# Mutating a minibinder against an archaeal EVE domain

Our target was an EVE domain-containing protein from an unclassified member of Candidatus Bathyarchaeota. Its binding site combined a largely hydrophobic patch of strands and helices with a strand edge available for backbone hydrogen bonds.

The target sequence: MFPAGYILRIKHREWVQQVFDSMSYYTSIYRKWATGQIIIFAHKTDKGDSFIGFGIIGTTREFADLSEEEKRLCEQHGWKTAIDLTFMKKFSKPLPVKETFLAETLRRGKFLHGLALDDSQIRELLSQAGE

The 79-residue starting binder: NKFIDRQIKKKYPDGDTALIKDIFVETLTSFADFLQKNGLPVSPDSFDPLKDWFKDNGFSVADDETTFALLIILILLLN

Folding the sequences together gives this model.
Amino acid sequence: MFPAGYILRIKHREWVQQVFDSMSYYTSIYRKWATGQIIIFAHKTDKGDSFIGFGIIGTTREFADLSEEEKRLCEQHGWKTAIDLTFMKKFSKPLPVKETFLAETLRRGKFLHGLALDDSQIRELLSQAGE
Amino acid sequence: NKFIDRQIKKKYPDGDTALIKDIFVETLTSFADFLQKNGLPVSPDSFDPLKDWFKDNGFSVADDETTFALLIILILLLN
Repeated sequence: MFPAGYILRIKHREWVQQVFDSMSYYTSIYRKWATGQIIIFAHKTDKGDSFIGFGIIGTTREFADLSEEEKRLCEQHGWKTAIDLTFMKKFSKPLPVKETFLAETLRRGKFLHGLALDDSQIRELLSQAGE
Repeated sequence: NKFIDRQIKKKYPDGDTALIKDIFVETLTSFADFLQKNGLPVSPDSFDPLKDWFKDNGFSVADDETTFALLIILILLLN
């Protein structure tokens, strides 16, 4: 089944604003990224792992197509792909993962980063976040 | 409206058209409620209030004609 989207983690607090301002997310993980897939962004807050916003994939760009500045950034962090988003929303309040249907996945120690989501899962998360 | 479905499918050929449409409709329903509550007109001749509302409410919208055009068309259809 083609996934409706993915969870992607933003590691550092200062990168949160940078992702939403630039509308580009850099990654080293390999997925069949597709135009129109939904990205649910996760970030660790004082309440633990939380969903902080979402975006819609527009295009992806491989290393060779990146700007000189982007290449330097990606070399520094081992990133290979830019995911460019066409529409993004930052949630007004972070949604703690432990308050969602993913709480058991989190409690069992499974990685959320890169986790595929289907349509109903994305709809449930967005509804719970007040979207 | 099948026109909106076709435009979303054209812009996002690999996406879930119904899901993306619902995201946009929910976003713009909140915008329409804001304008009715605050008295600001929704006008196809001026998009500055829409851009300002998106920025003020935590949205980032790519500076590309097709994404912005889809949102504008949906505003017109919802009002």

All the structures and outcomes here came from computation, and none was checked at the bench.

At the start, the binder's loop around Tyr12 lay against target Thr35, its second helix covered target Ile38, Ile56 and Phe87, and its strand paired with the backbone at target Met88. Each mutant was made from the best binder so far, which I'll call the template.

## Asp14 to Asn, Leu19 to Phe

We began with asparagine in place of Asp14, whose backbone bonded to target Thr35, and phenylalanine in place of Leu19, a helix residue against target Ile38, Ile122 and Arg123. Predicted affinity was lower. The ring also reached target Ala4 and Asp119, but the loop lost its backbone bonds to target Thr35, which may have outweighed the extra packing.

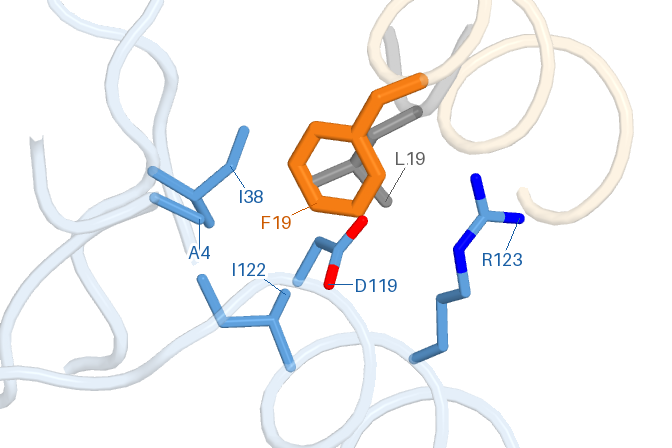
Phenylalanine (new, orange) in place of Leu19 (old, gray), with target Ala4, Ile38, Asp119, Ile122 and Arg123 (blue). Each close-up shows one of several predicted models, with close polar atoms joined by dashes; only those that persist from model to model count as bonds in the text.

## Glu26 to Asp, Ser60 to Asp, Asp64 to Arg

Next came aspartate in place of both Glu26, which touched target Glu131, and Ser60, which hydrogen-bonded to target Phe20 and Met88, plus arginine in place of the noncontacting Asp64. This mutant was predicted to bind much more weakly. Neither Asp26 nor Arg64 held a contact, and backbone bonds to target Met88 and Lys90 disappeared. A charge facing the target's backbone may have disrupted strand pairing.

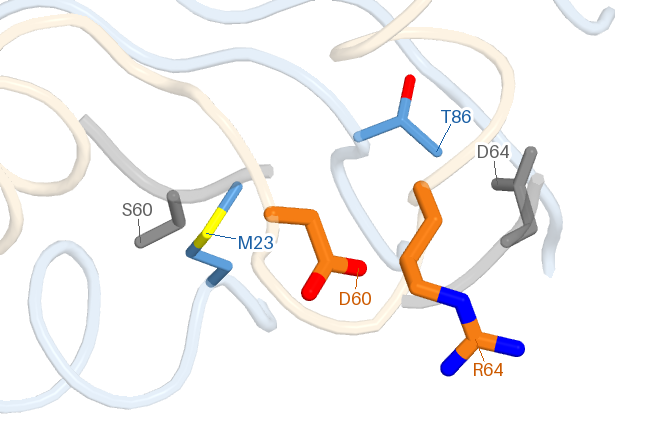
Aspartate in place of Ser60 and arginine in place of Asp64, with target Met23 and Thr86, the old binder overlaid on the new pose.

## Phe24 to Asn, Ala62 to Val

Phe24 rested on target Ile56 and Phe87, while Ala62 shared a backbone bond with target Thr86. With asparagine in place of Phe24 and valine in place of Ala62, predicted affinity was far lower. No reliable complex emerged, so lost aromatic packing and crowding at the strand's end were only possibilities.

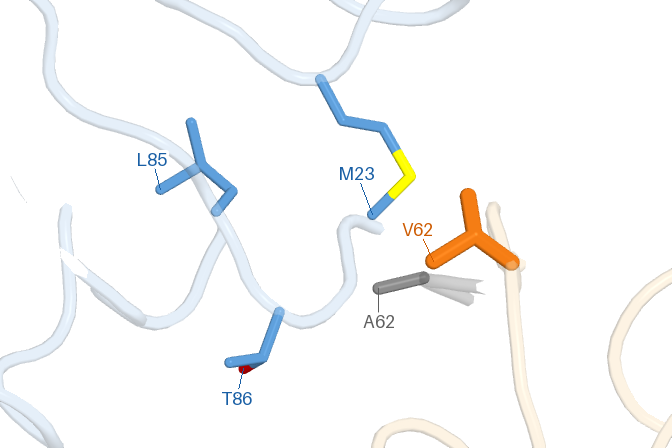
Valine in place of Ala62, with target Met23, Leu85 and Thr86.

## Lys11 to Asn, Ile20 to Ser, Thr27 to Val

Here we had asparagine in place of Lys11, which grazed target Thr35 and Thr86, serine in place of Ile20, against target Gly36, and valine in place of Thr27, against target Phe87. The prediction was much weaker binding, with no dependable placement. A small polar serine may have left a gap in the helix's hydrophobic face.

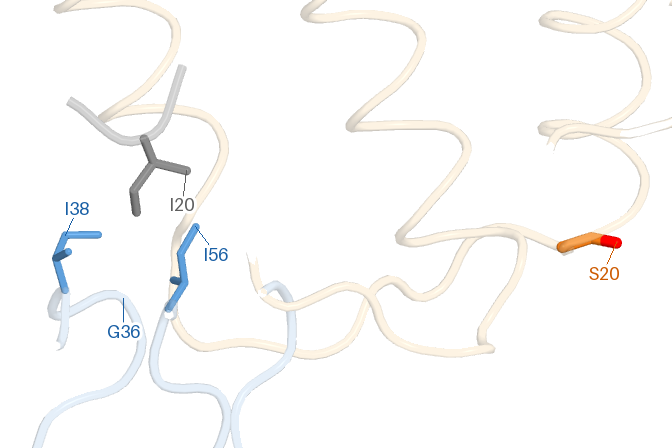
Serine in place of Ile20, overlaid on the template's pose, with target Gly36, Ile38 and Ile56.

## Phe59 to Leu, Leu71 to Phe

Binder Phe59 and Leu71 both touched target Phe87, and Phe59 also met target Lys89. Leucine in place of Phe59 and phenylalanine in place of Leu71 left predicted affinity about the same, and the template stayed. Both replacements kept those contacts, suggesting some freedom in hydrophobic shape here.

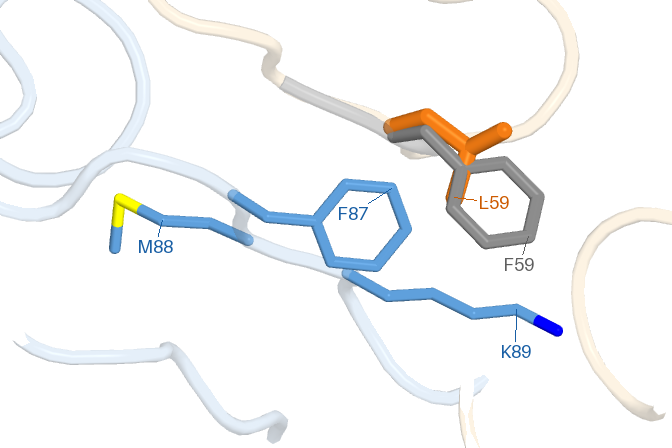
Leucine in place of Phe59, with target Phe87, Met88 and Lys89.

## Leu19 to Ile, Ile23 to Ala

Back on the second helix, isoleucine went in place of Leu19, beside target Ile38 and Ile122, and alanine in place of Ile23, which met target Ile38, Phe54 and Leu126. Predicted affinity fell sharply, and the binder could not be placed confidently. Alanine was probably too short for that hydrophobic patch, though isoleucine's different branching could also have mattered.

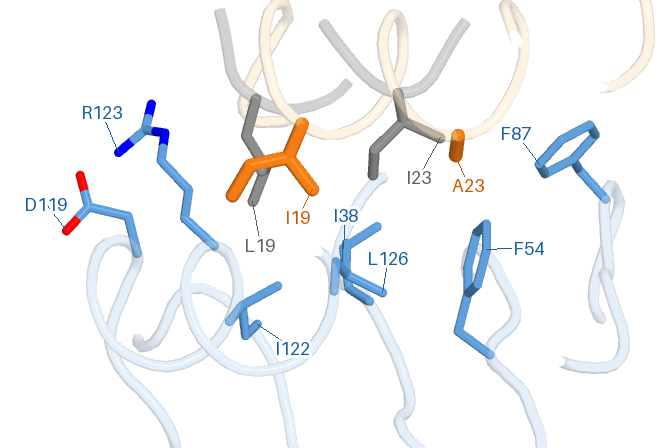
Isoleucine in place of Leu19 and alanine in place of Ile23, with target Ile38, Phe54, Ile122 and Leu126.

## Ile20 to Ser, Leu71 to Tyr

Serine in place of Ile20, over target Gly36, now came with tyrosine in place of Leu71, next to target Phe87. The pair was predicted to bind far more weakly, leaving the geometry uncertain. Both Ser20 mutants had now fared poorly, hinting that this position needed a nonpolar side chain, although neither isolated it.

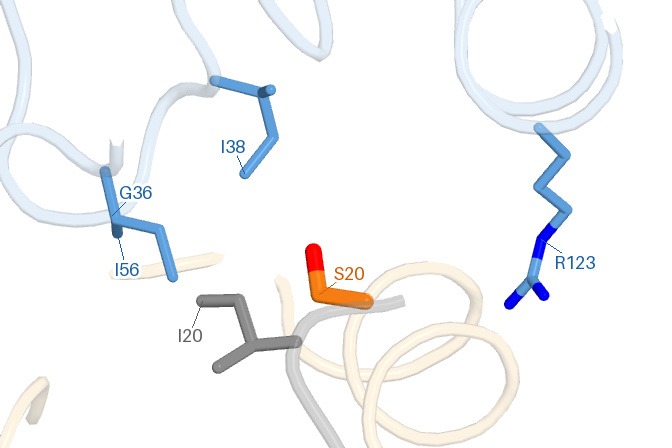
Serine in place of Ile20, superimposed on the template's pose, with target Gly36, Ile38, Ile56 and Arg123.

## Tyr12 to His, Val61 to Ile

Tyr12 lay across target Thr35, Gly36 and Ile56 and hydrogen-bonded to target Thr86, while Val61 touched target Phe87. Histidine in place of Tyr12, with isoleucine in place of Val61, lowered predicted affinity. Ile61 kept its contact. His12 bonded to target Thr35 and Gly36 but lost target Ile56 and Thr86, perhaps because its smaller ring could not span the site.

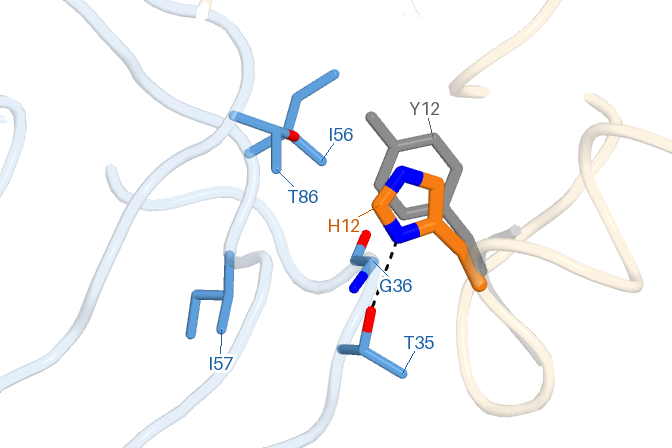
Histidine in place of Tyr12, with target Thr35, Gly36, Ile56 and Thr86.

## Pro13 to His, Ala18 to Tyr

This mutant carried histidine in place of Pro13, which leaned on target Thr35, and tyrosine in place of Ala18, which just brushed target Arg123. Its predicted affinity was much lower. No trustworthy arrangement was found; losing proline may have loosened the loop, or tyrosine may have been too bulky.

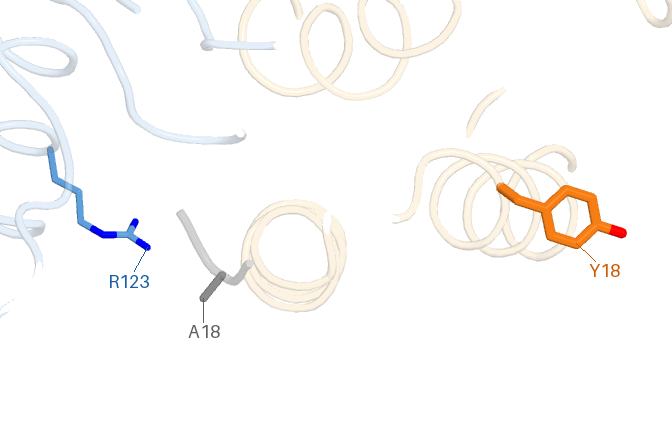
Tyrosine in place of Ala18, overlaid on the template's pose, with target Arg123.

## Asn1 to Ser, Thr67 to Ile

Then came serine in place of Asn1, which had no steady partner, and isoleucine in place of Thr67, on the fourth helix against target Thr86. Binding was predicted to be weaker. Neither new residue held a contact, and nearby packing shifted with both gains and losses, offering no clear explanation.

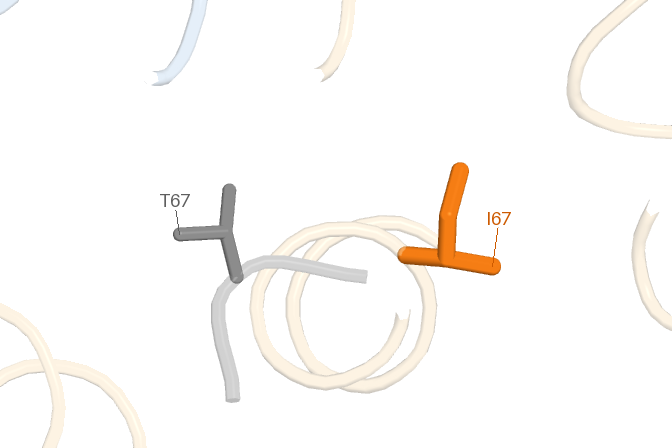
Isoleucine in place of Thr67, the old binder overlaid on the new pose, with no target residue close enough to draw.

## Tyr12 to Phe, Thr29 to Ser

Phenylalanine went in place of Tyr12, the hydrogen-bond partner of target Thr86, and serine in place of the noncontacting Thr29. Predicted affinity was essentially unchanged, and we kept the template. Phe12 preserved the ring's packing without the hydrogen bond, so the hydroxyl seemed dispensable in this setting.

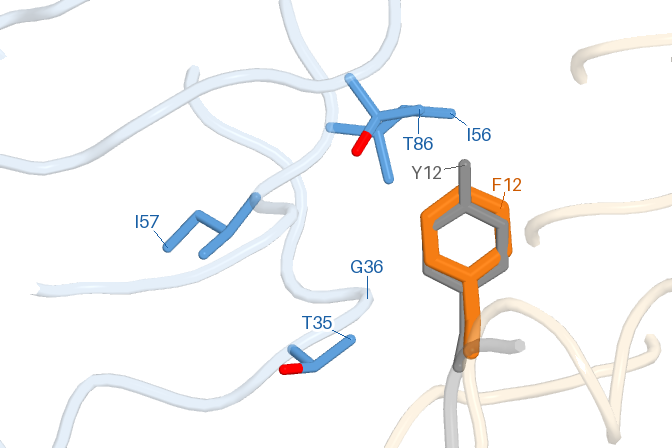
Phenylalanine in place of Tyr12, with target Thr35, Gly36, Ile56 and Thr86.

## Ile20 to Val, Phe59 to Tyr, Thr67 to Gln

Here valine went in place of Ile20, over target Gly36, tyrosine in place of Phe59, against target Phe87 and Lys89, and glutamine in place of Thr67, beside target Thr86. This mutant was predicted to bind much more tightly and became the template.

Val20 only skimmed the target, Tyr59 kept the old partners, and Gln67 made no steady contact. Elsewhere, binder Asp14, Phe54 and Ala62 gained contacts with target Phe2, Phe87 and Met23, respectively. The binder may have settled into a better overall fit, but I can't credit any single mutation.

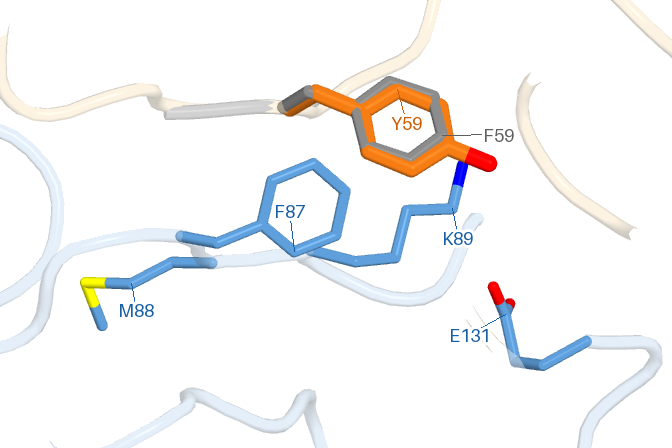
Tyrosine in place of Phe59, with target Phe87, Met88, Lys89 and Glu131.

## Lys11 to Glu, Tyr12 to Phe

The new template received glutamate in place of Lys11, which grazed target Thr35, and phenylalanine in place of Tyr12, still bonded to target Thr86. Predicted affinity dropped. The ring stayed packed without its hydrogen bond, but binder Pro13 and Asp14 lost their hold on target Thr35, making a loosened loop a plausible cause.

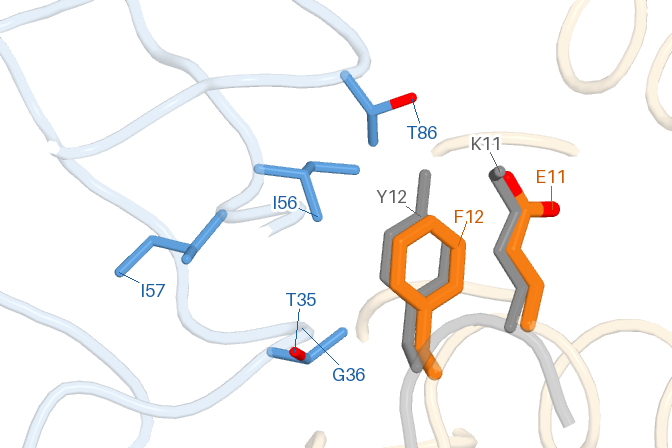
Glutamate in place of Lys11 and phenylalanine in place of Tyr12, with target Thr35, Gly36, Ile56 and Thr86.

## Asp16 to Ser, Glu65 to Thr

In the loop, Asp16 sat near target Asp119; on the fourth helix, Glu65 had no steady partner. With serine in place of Asp16 and threonine in place of Glu65, the mutant was predicted to bind more tightly, and both mutations entered the template.

Ser16 hydrogen-bonded to target Asp119, and Thr65 nestled against target Thr86 and Phe87. Trading repulsion between negative charges for a hydrogen bond probably helped, though the new packing could have contributed too.

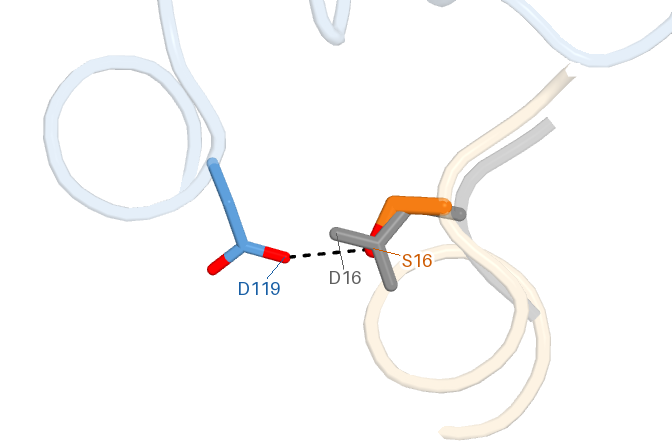
Serine in place of Asp16, with target Asp119.

## Leu19 to Tyr, Tyr59 to Gln

Next we had tyrosine in place of Leu19, among target Ile38, Asp119, Ile122 and Arg123, and glutamine in place of Tyr59, against target Phe87 and Lys89. Much weaker binding was predicted, without a convincing complex. Tyrosine may have crowded leucine's site, while glutamine offered less hydrophobic surface along the strand.

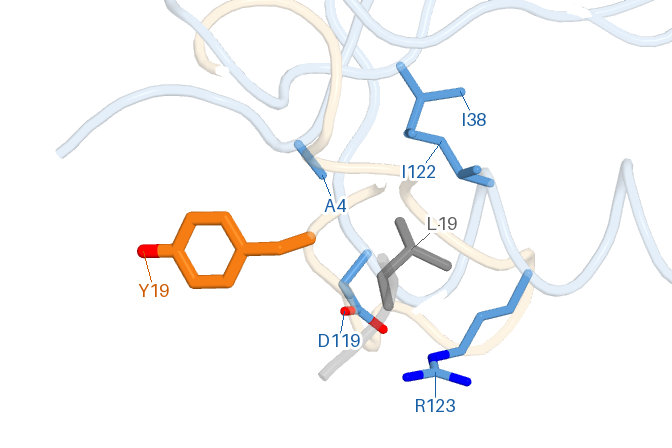
Tyrosine in place of Leu19, overlaid on the template's pose, with target Ile38, Asp119, Ile122 and Arg123.

## Tyr12 to Phe, Ala32 to Tyr

Phenylalanine in place of Tyr12, which bonded to target Thr86, was now paired with tyrosine in place of the noncontacting Ala32. Predicted affinity was far lower. Phe12 touched target Thr86 but lost the hydrogen bond and its contact with target Thr35; Tyr32 found no partner. Since Phe12 had once been tolerated, the contacts explained this poorly. Perhaps bulky Tyr32 disturbed the binder's own packing.

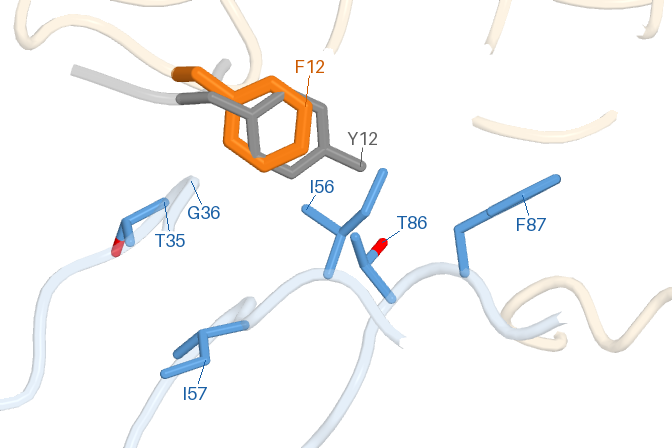
Phenylalanine in place of Tyr12, with target Thr35, Gly36, Ile56, Thr86 and Phe87.

## Tyr12 to Arg, Phe24 to Leu, Glu26 to Arg

Arginine went in place of both Tyr12, which reached target Ile56 and Thr86, and Glu26, which brushed target Glu131, with leucine in place of Phe24, against target Phe87. The mutant was predicted to bind much more weakly. Leu24 kept its contact and Arg26 bonded to the backbone of target Glu131. However, Arg12 lost target Ile56 and Thr86, and binder Asp14 lost its bond to target Thr35, suggesting an unseated loop.

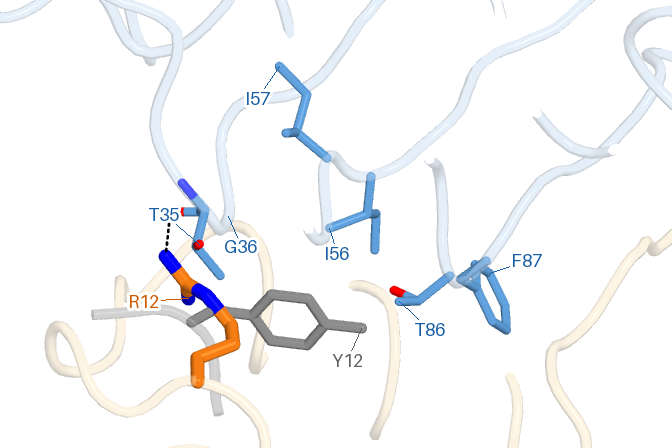
Arginine in place of Tyr12, with target Thr35, Gly36, Ile56 and Thr86.

## Asp22 to Val, Tyr59 to Gln

Asp22 formed a salt bridge with target Arg123, and Tyr59 lay against target Phe87 and Lys89. Valine in place of Asp22 and glutamine in place of Tyr59 sent predicted affinity far lower. No reliable structure resulted, but valine could not form a salt bridge and glutamine lacked the ring's hydrophobic surface, so either may have been responsible.

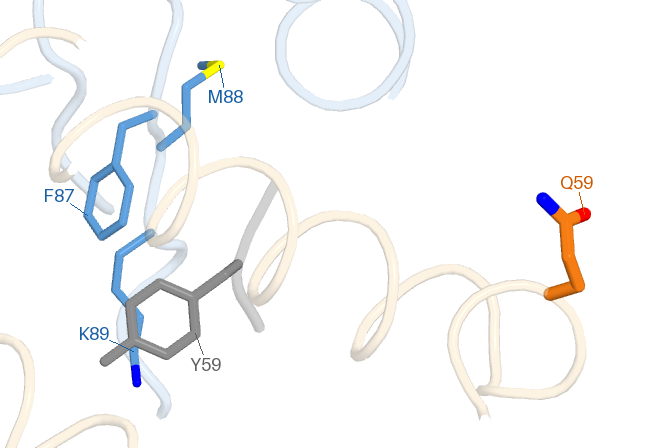
Glutamine in place of Tyr59, overlaid on the template's pose, with target Phe87, Met88 and Lys89.

## The final design and what the target favored

The best design carried Ser16, Val20, Tyr59, Thr65 and Gln67. It was predicted to bind much more tightly than the starting binder, with a confidently modelled interface.

Its sequence: NKFIDRQIKKKYPDGSTALVKDIFVETLTSFADFLQKNGLPVSPDSFDPLKDWFKDNGYSVADDTTQFALLIILILLLN

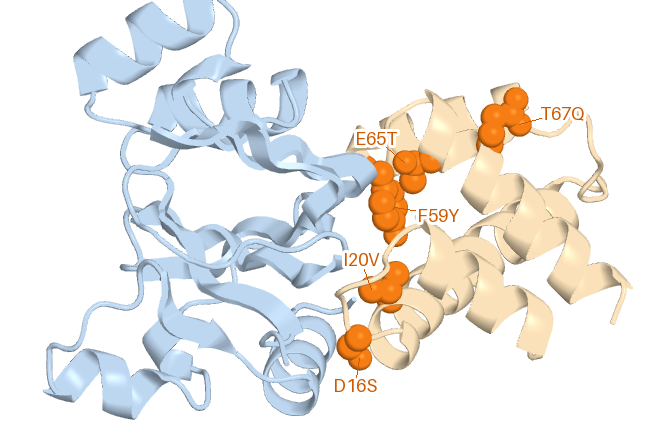
The final complex, with the target pale blue, the binder pale orange and side chains that differ from the start as orange spheres.

So what did this target want? Mutations always came in groups, so these preferences remain inferences. In the binder's loop, the predictions favored tyrosine at 12, intact backbone bonds to target Thr35, and a small neutral hydrogen-bond donor at 16, facing target Asp119.

Along the second helix, they favored aliphatic side chains at 19, 20 and 23, near target Ile38, and an acid at 22 for target Arg123. They also favored a hydrophobic surround for target Phe87, including binder Phe24, Phe54, Val61 and an aromatic or leucine at 59, with Ser60 pairing to target Met88 and threonine at 65 alongside.

The predictions went against mutants with aromatics at 19, serine at 20, alanine at 23, glutamine at 59 or aspartate at 60. Above all, they favored keeping the loop and strand hydrogen-bonded to the target's backbone, since new contacts elsewhere never made up for losing those bonds.